The target was a DUF982 domain-containing protein from Ensifer. Its site was a mostly helical surface, mixing hydrophobic and charged side chains, with the N-terminal segment alongside.

Target sequence: MIYTELIWSTPLHINLPNGKEHTVSSVNEAFALVQDGWPRIDGEQYRQCCLTCRAALNGRAPAAVAREHFIAACLEAGAKLSALSPVPPRVTDGTAFSSQHK

Starting antibody Fv: VH: QVQLVQSGAEVKKPGASVKVSCKASGYTFTRYYIHWVRQAPGQGLEWMGRINNLLGLTKYAPRLQDRVTMTRDTSTSTVYMELSSLRSEDTAVYYCARSIQFDIEGLDPGMYWGQGTTVTVSS VL: DVVMTQSPLSLPVTLGQPASISCKSSQSLVDIFGENLLNWFQQRPGQSPRRLIYKASIRDSGVPDRFSGSGSGTDFTLKISRVEAEDVGVYYCMQSDKIPHTFGQGTRLEIK

The two are predicted to dock like this:
């Protein structure tokens, strides 16, 4: 099976209650994070995030909807959030350019 | 062609540390967990922990968590398991094994195991 | 920790006859997706373990159809419809629903 990343144009920077920080740029990364060491797994937003991320990775929900549910799960878990600048479009004037966000 | 190739056998004294490697090939390394499972002579299987190779997140069995560290190197597709403060009861065969990180509608492209690494702890 | 209890621990079987192994967990293994996170492994003498069944009932690729898994919640069964000589070894159930993941004690299948 081949997963797509389902990259979001605007990454999220999250600060978990345990002090760990993550830059989350895709549904794939969000799902990995909530499946492995999430601070609060008994909440409804956690549940919806898991369901929606899996649905999106199976092509059954938009990546943007998964992003909204991930934001809600972060808030439910007491994480702090900020949005990072969007990844710039690739410029085709004779150079290829991309950047990574933290 | 999925392969997990582990480092060779180790003989250690009590109190030392051991670091076992597990080199993966033939698949997308960051899409799978690597688990470590050990088996003492004549005994059953004991799960030690797993690492999420995408984010480097680890989960350890609580009774080992003070002594075990798992790391990965995505550039070489290699996972390392280090066990410190070795005791004679740590004598075992140590296996790495992959599993799919994400549960997608019952589809799992397979679980593969390394060949095992014998670690012997004796005075 | 979720305790996994297998029975029997020793299972002598006549070639060509069926075999059945029970695995009971101390907690439900149903996840948030409604799936039973119970796995069956075979370990032939001198070999690494091999997964036979995942999600209680799904055969792994390359596993003969004489192996089948059933059960839900806390009670699970592995069946071999006709035992062959190559089936000798130890069979383990394992739950992957909770950390730590835990194995049953193992069932040694032997040809009598």
């Amino acid at each position: 099976m081949i997963y797509t990343e389902l990259i979001w144009s605007t990454p999220l920077h999250i600060n978990l209650p345990n002090g760990k920080e993550h830059t989350v740029s895709s549904v794939n990364e969000a799902f990995a994070l909530v499946q492995d060491g999430w601070p609060r797994i008994d909440g409804e937003q956690y549940r919806q995030c898991c369901l929606t991320c899996r649905a999106a990775l199976n092509g059954r929900a938009p990546a943007a909807v998964a992003r909204e549910h991930f934001i809600a799960a972060c808030l439910e878990a007491g994480a702090k959030l900020s949005a990072l600048s969007p990844v710039p479009p690739r410029v085709t004037d004779g150079t290829a350019f991309s950047s990574q966000h933290k | 062609q999925v392969q997990l190739v582990q480092s060779g056998a180790e003989v250690k004294k009590p109190g030392a540390s051991v670091k076992v490697s597990c080199k993966a090939s033939g698949y997308t390394f960051t899409r799978y967990y690597i688990h470590w499972v050990r088996q003492a002579p004549g005994q059953g299987l004991e799960w030690m922990g797993r690492i999420n190779n995408l984010l480097g997140l680890t989960k350890y069995a609580p009774r080992l968590q003070d002594r075990v560290t798992m790391t990965r190197d995505t550039s070489t597709s290699t996972v390392y398991m280090e066990l410190s403060s070795l005791r004679s009861e740590d004598t075992a065969v140590y296996y790495c094994a992959r599993s799919i990180q994400f549960d997608i509608e019952g589809l799992d492209p397979g679980m593969y195991w390394g060949q095992g690494t014998t670690v012997t702890v004796s005075s | 920790d979720v305790v996994m209890t297998q029975s029997p621990l020793s299972l002598p079987v006549t070639l060509g006859q069926p075999a059945s192994i029970s695995c009971k967990s101390s907690q439900s293994l149903v996840d948030i997706f409604g799936e039973n996170l119970l796995n069956w492994f075979q370990q032939r003498p001198g070999q690494s373990p091999r997964r036979l069944i995942y999600k209680a009932s799904i055969r792994d690729s390359g596993v003969p159809d004489r192996f089948s898994g059933s059960g839900s919640g806390t009670d699970f069964t592995l069946k071999i419809s006709r035992v062959e000589a190559e089936d000798v070894g130890v069979y383990y159930c394992m739950q992957s629903d909770k950390i730590p993941h835990t194995f049953g004690q193992g069932t040694r299948l032997e040809i009598k």

All structures and outcomes here were computed, so experiments might show different effects on binding. Numbering runs sequentially along each chain. Antibody residues are marked heavy or light, and unmarked ones belong to the target.

In the starting model, heavy CDR-H2 lay along the target helix from Asn28 to Asp36. CDR-H3 reached from Tyr3 to Arg54 and Arg60, while light CDR-L1 covered Cys50 and Leu51. Each design made one change to the template, meaning the best design so far.

Given heavy p.Asn52Lys, the model expected diminished binding. This CDR-H2 asparagine had only grazed Ala32 and Asp36. Lysine formed a salt bridge with Asp36 and a hydrogen bond to the Ala32 backbone, but heavy Leu55 lost its contact with Ala32. Fitting in the longer side chain may have cost more than the new bonds returned.

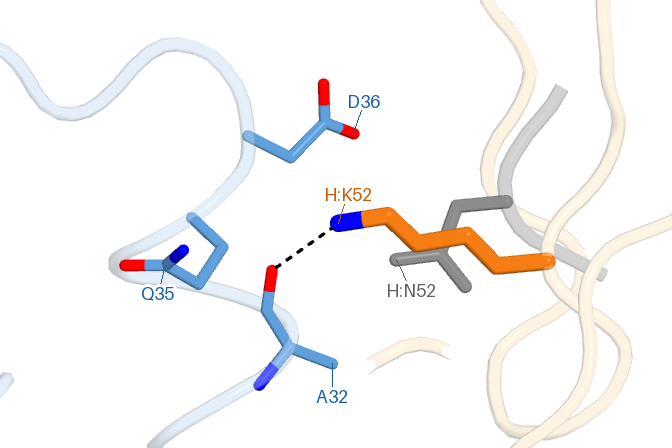
Heavy p.Asn52Lys, with the old side chain in gray, the new one in orange, and target Ala32, Gln35 and Asp36 in blue. In every panel, a dashed line is a polar contact in that particular model; the text counts only contacts that most of the models share.

Under heavy p.Ile104Leu, predicted binding was essentially unaffected. Isoleucine at this CDR-H3 position had rested against Met1 and Tyr3, whereas leucine kept only Met1. That touch on Tyr3 apparently mattered little, and the template kept isoleucine.

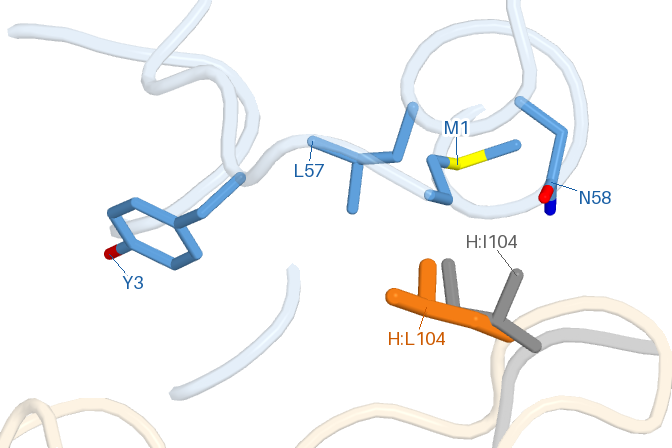
Heavy p.Ile104Leu with target Met1, Tyr3, Leu57 and Asn58.

If light p.Phe33Pro was made, binding was predicted to be far poorer. The CDR-L1 phenylalanine had nestled among Phe31, Cys50, Leu51 and Arg54. The proline variant could not be placed reliably on the target, so its contacts were unknown. Removing a large ring from this hydrophobic patch probably hurt, and proline could also have distorted the loop.

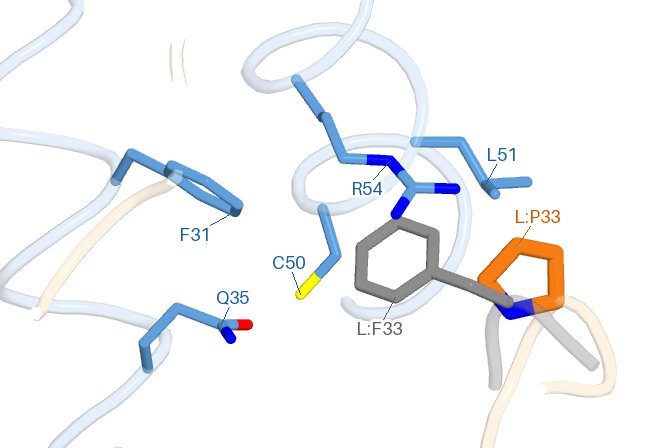
Light p.Phe33Pro laid onto the template's pose, with target Phe31, Cys50, Leu51 and Arg54.

Heavy p.Phe102Met came next, giving a binder modelled as about as tight as the template. In CDR-H3, methionine preserved the ring's contacts with Tyr3, Asn28 and Phe31, though not with Ala32. A flexible hydrophobic side chain seemed an adequate substitute, but phenylalanine stayed.

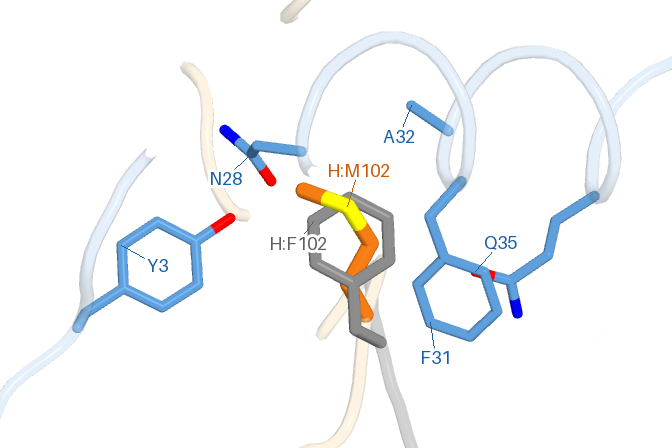
Heavy p.Phe102Met with target Tyr3, Asn28, Phe31 and Ala32.

With heavy p.Leu55Tyr, the model expected weaker binding. The CDR-H2 leucine had lain across Glu29, Ala32 and Leu33. Tyrosine added a hydrogen bond to the Glu29 backbone but gave up Leu33, and neighbouring heavy Leu54 came off Asn28. The bulky ring probably fitted this helix face less well.

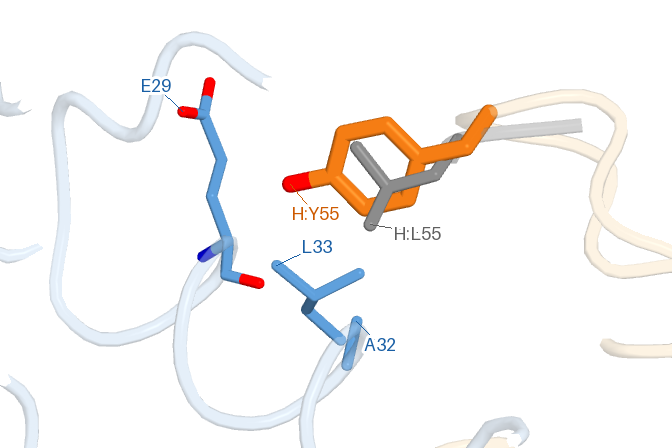
Heavy p.Leu55Tyr with target Glu29, Ala32 and Leu33.

Under heavy p.Leu55Thr, computed binding was much worse. Threonine, shorter and more polar, held none of leucine's contacts with Glu29, Ala32 and Leu33. Together with the tyrosine result, this suggested a need for a nonpolar side chain shaped to reach Leu33.

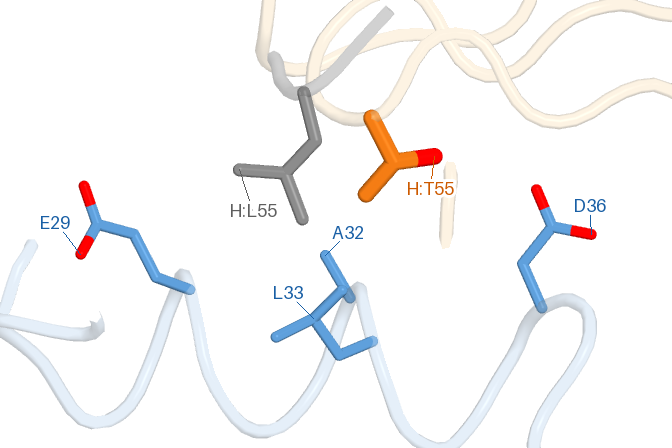
Heavy p.Leu55Thr with target Glu29, Ala32, Leu33 and Asp36.

If heavy p.Leu107Glu was made, binding was predicted to be better, and this design became the template. The CDR-H3 leucine had only brushed Met1, and glutamate found no lasting partner. Elsewhere, heavy Tyr33 settled against Asp36 and heavy Ile104 against Leu57, while heavy Phe102 left Tyr3. The benefit therefore looked indirect, perhaps a reseating of the loop once this position preferred water.

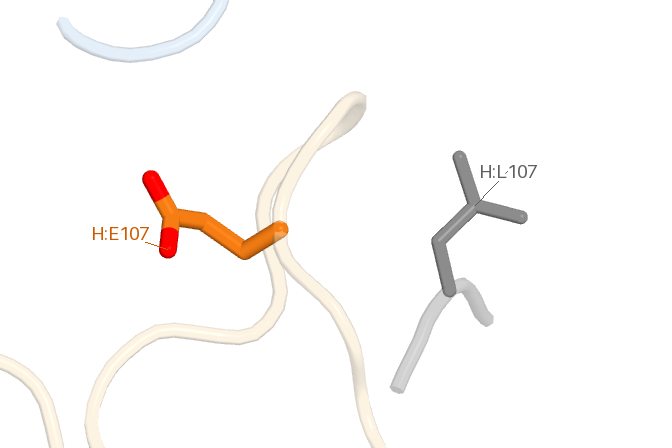
Heavy p.Leu107Glu, with the earlier binder laid onto the new pose.

The next change was heavy p.Leu54His, predicted to give a looser binder than the template. Leucine in CDR-H2 had covered Asn28 and Glu29, while histidine merely skimmed them and Glu5. Heavy Asn52 also lost its hydrogen bond to Asp36, and heavy Leu55 and heavy Phe102 both left Ala32. The more polar ring seemed to unsettle packing along the helix.

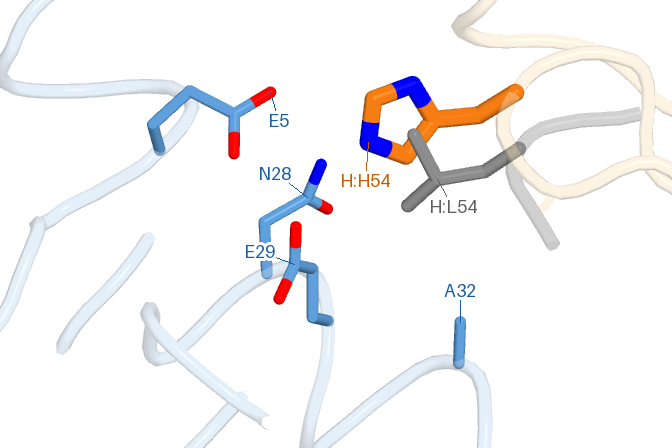
Heavy p.Leu54His with target Glu5, Asn28, Glu29 and Ala32.

Given light p.Gly34Asp, the model expected roughly unaltered binding. Neither residue at this CDR-L1 position engaged the target consistently, so the added charge had no evident partner. Heavy Glu105 lost its packing against Asn58 at little apparent cost. Glycine was retained.

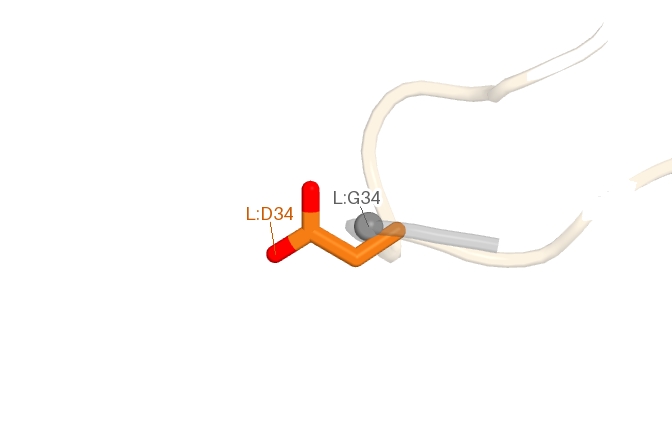
Light p.Gly34Asp, with no target residue near enough to draw.

Under heavy p.Ile104Tyr, predicted binding was worse. Tyrosine kept isoleucine's contact with Leu57, leaned on Tyr3, and hydrogen-bonded to Tyr3 and Asn28. However, heavy Phe102 lost Ala32. The extra bulk may have disturbed nearby packing enough to outweigh the new bonds.

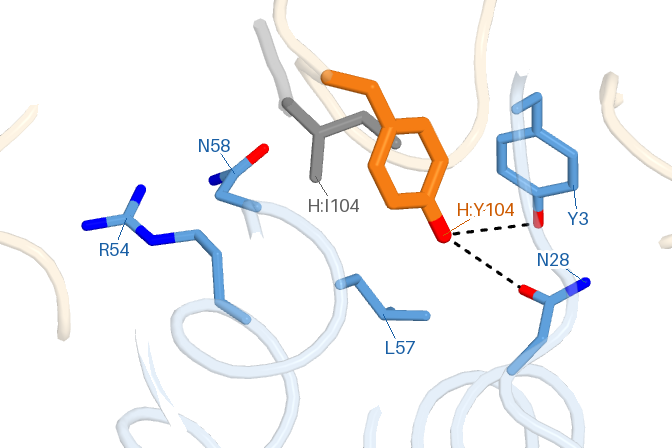
Heavy p.Ile104Tyr with target Tyr3, Asn28 and Leu57.

If heavy p.Glu105Asn was made, binding was expected to be poorer. The CDR-H3 backbone still hydrogen-bonded to Asn58, but the shorter, neutral side chain lost both its packing there and the salt bridge to Arg60. Glutamate's reach and charge probably suited this edge of the site.

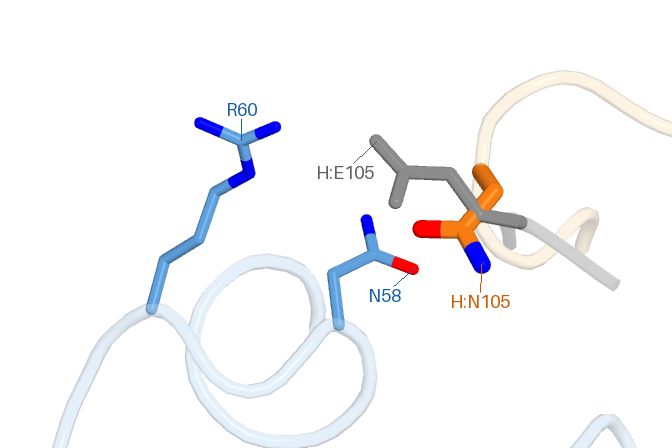
Heavy p.Glu105Asn with target Asn58 and Arg60.

Heavy p.Asp103Tyr was evaluated next, and its modelled binding was about as tight as the template's. The CDR-H3 aspartate had formed a salt bridge with Arg54, which tyrosine hardly touched. The contacts did not explain why that loss was tolerated, although light Glu35 offered Arg54 another acidic partner. Aspartate stayed.

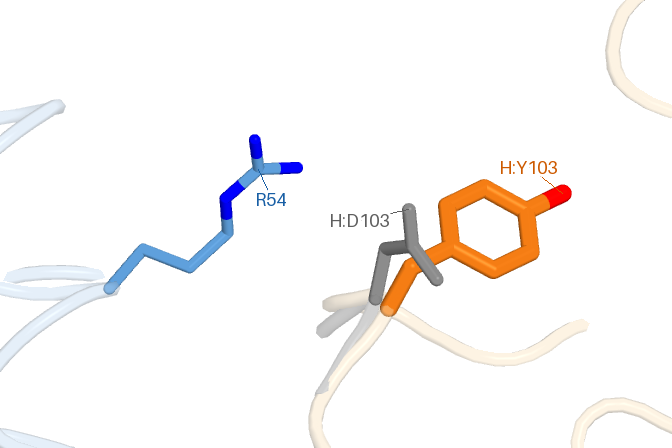
Heavy p.Asp103Tyr with target Arg54.

Given heavy p.Ile104Asn, the model expected reduced binding. Asparagine gave up isoleucine's hydrophobic contact with Leu57 and only grazed Asn58. With leucine tolerated on the earlier template and tyrosine disfavored, the position seemed to prefer a medium-sized aliphatic side chain.

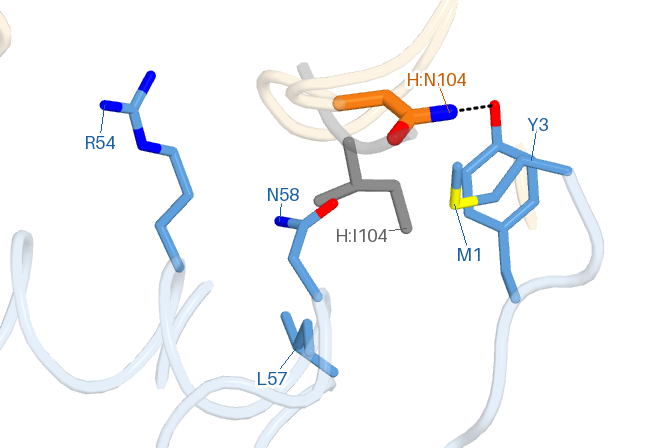
Heavy p.Ile104Asn with target Tyr3, Leu57 and Asn58.

Under heavy p.Asn52Lys, now on the template carrying heavy Glu107, predicted binding was far worse. Here asparagine had been hydrogen-bonded to Asp36. Lysine lay against Asp36 but bonded instead to the backbones of Ala32 and Gln35. Heavy Tyr33 lost its hydrogen bond and packing with Asp36, and heavy Leu55 again left Ala32. The penalty was plausibly larger this time because there was a fuller network to disrupt.

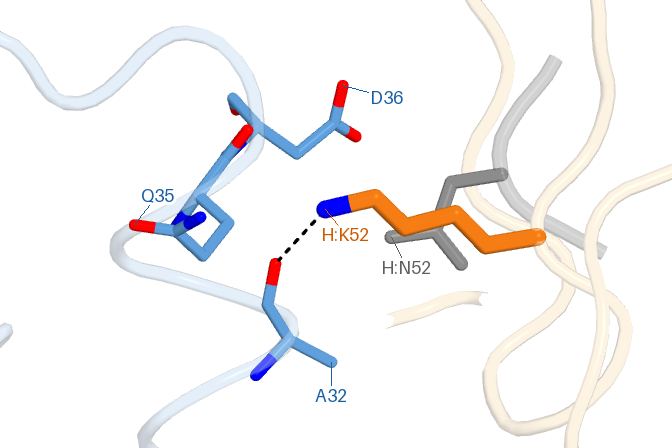
Heavy p.Asn52Lys with target Ala32, Gln35 and Asp36.

If light p.Ile32Leu was made, binding was expected to be better, and the change was carried forward. Isoleucine in CDR-L1 had touched Cys50 alone, whereas leucine reached Leu51 too. Heavy Asn52 also gained a hydrogen bond to the Ala32 backbone. Moving the side chain's branch one carbon outward probably improved its fit to the hydrophobic patch.

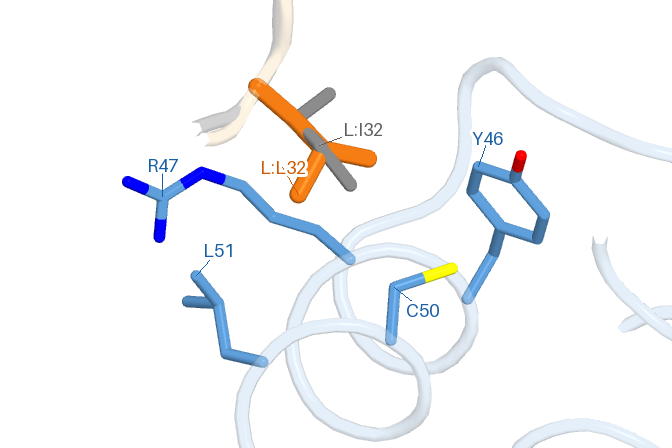
Light p.Ile32Leu with target Tyr46, Arg47, Cys50 and Leu51.

Heavy p.Ile100Pro followed, giving a binder predicted to be tighter than the template, which it replaced. Neither residue made a persistent target contact, though heavy Asn52 now also packed against Asp36. Proline restricts the backbone and may have steadied CDR-H3 in a useful shape, but the contacts alone could not establish that.

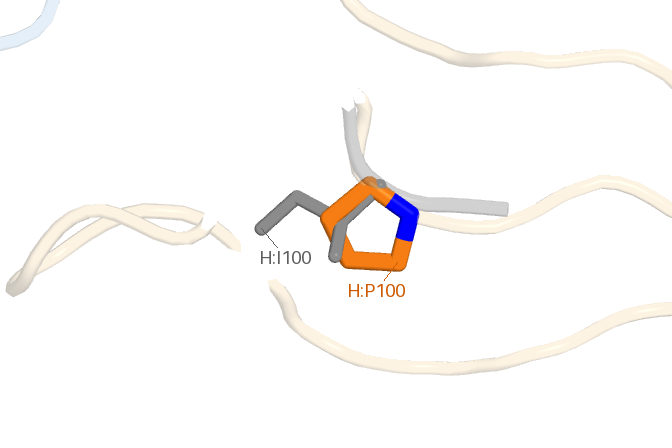
Heavy p.Ile100Pro, with no target residue near enough to draw.

Given light p.Leu32Asn, the model expected diminished binding. Asparagine rested against Arg47 in place of Cys50 and Leu51. Although similar to leucine in size, its polar amide was presumably a poor match for those nonpolar side chains.

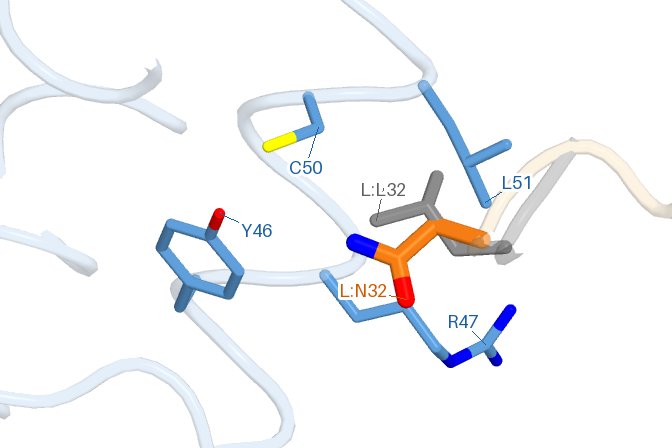
Light p.Leu32Asn with target Arg47, Cys50 and Leu51.

Under light p.Leu32Trp, computed binding was worse. Tryptophan traded Cys50 and Leu51 for Tyr46 and Arg47. Light Phe33 also lost Phe31, and heavy Arg31 lost its hydrogen bond to the Tyr3 backbone. The indole was probably too large for leucine's spot, so hydrophobicity alone did not seem sufficient.

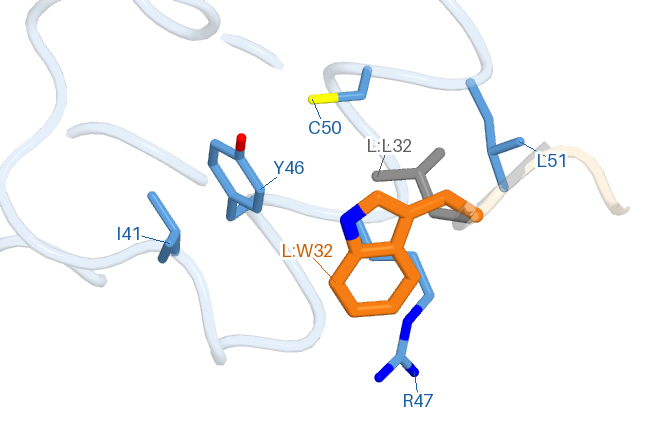
Light p.Leu32Trp with target Tyr46, Arg47, Cys50 and Leu51.

The best design overall combined heavy p.Leu107Glu, light p.Ile32Leu and heavy p.Ile100Pro, and was predicted to bind far better than the starting Fv. In its confidently modelled interface, heavy Glu107 lay against Tyr3, heavy Phe102 also reached Leu57, and the backbone of heavy Gln101 hydrogen-bonded to Gln35.

Final sequence: VH: QVQLVQSGAEVKKPGASVKVSCKASGYTFTRYYIHWVRQAPGQGLEWMGRINNLLGLTKYAPRLQDRVTMTRDTSTSTVYMELSSLRSEDTAVYYCARSPQFDIEGEDPGMYWGQGTTVTVSS VL: DVVMTQSPLSLPVTLGQPASISCKSSQSLVDLFGENLLNWFQQRPGQSPRRLIYKASIRDSGVPDRFSGSGSGTDFTLKISRVEAEDVGVYYCMQSDKIPHTFGQGTRLEIK

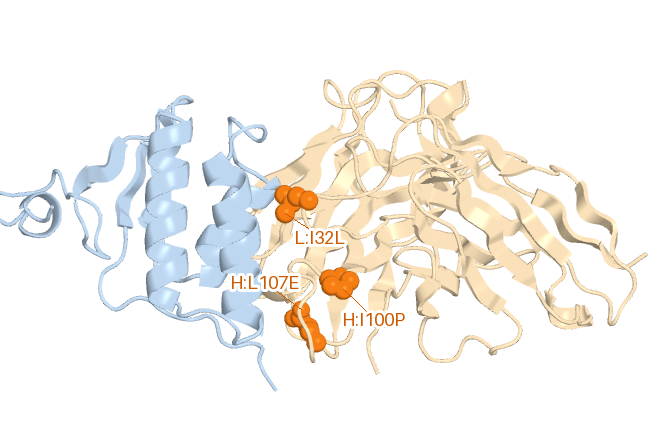
The final complex, with the target in pale blue, the binder in pale orange and the side chains that differ from the start as orange spheres.

For this target, the predictions favored closely fitted hydrophobic side chains on the helices. That meant leucines at heavy 54 and 55 along Asn28 to Leu33, and light Leu32 and light Phe33 over Cys50 and Leu51. It also meant phenylalanine or methionine at heavy 102, and a medium aliphatic residue at heavy 104 beside Leu57. Among polar contacts, they favored compact heavy Asn52 joining heavy Tyr33 and heavy Arg50 around Asp36, and heavy Glu105 paired with Arg60, while the salt bridge from heavy Asp103 appeared replaceable. Proline at heavy 100 and glutamate at heavy 107 were preferred too, probably for their effect on the loop.

The predictions went most strongly against proline at light 33, threonine at heavy 55 and lysine at heavy 52. More broadly, they disfavored replacing well-fitted aliphatic residues with polar side chains or bulky rings, even when the replacement added hydrogen bonds.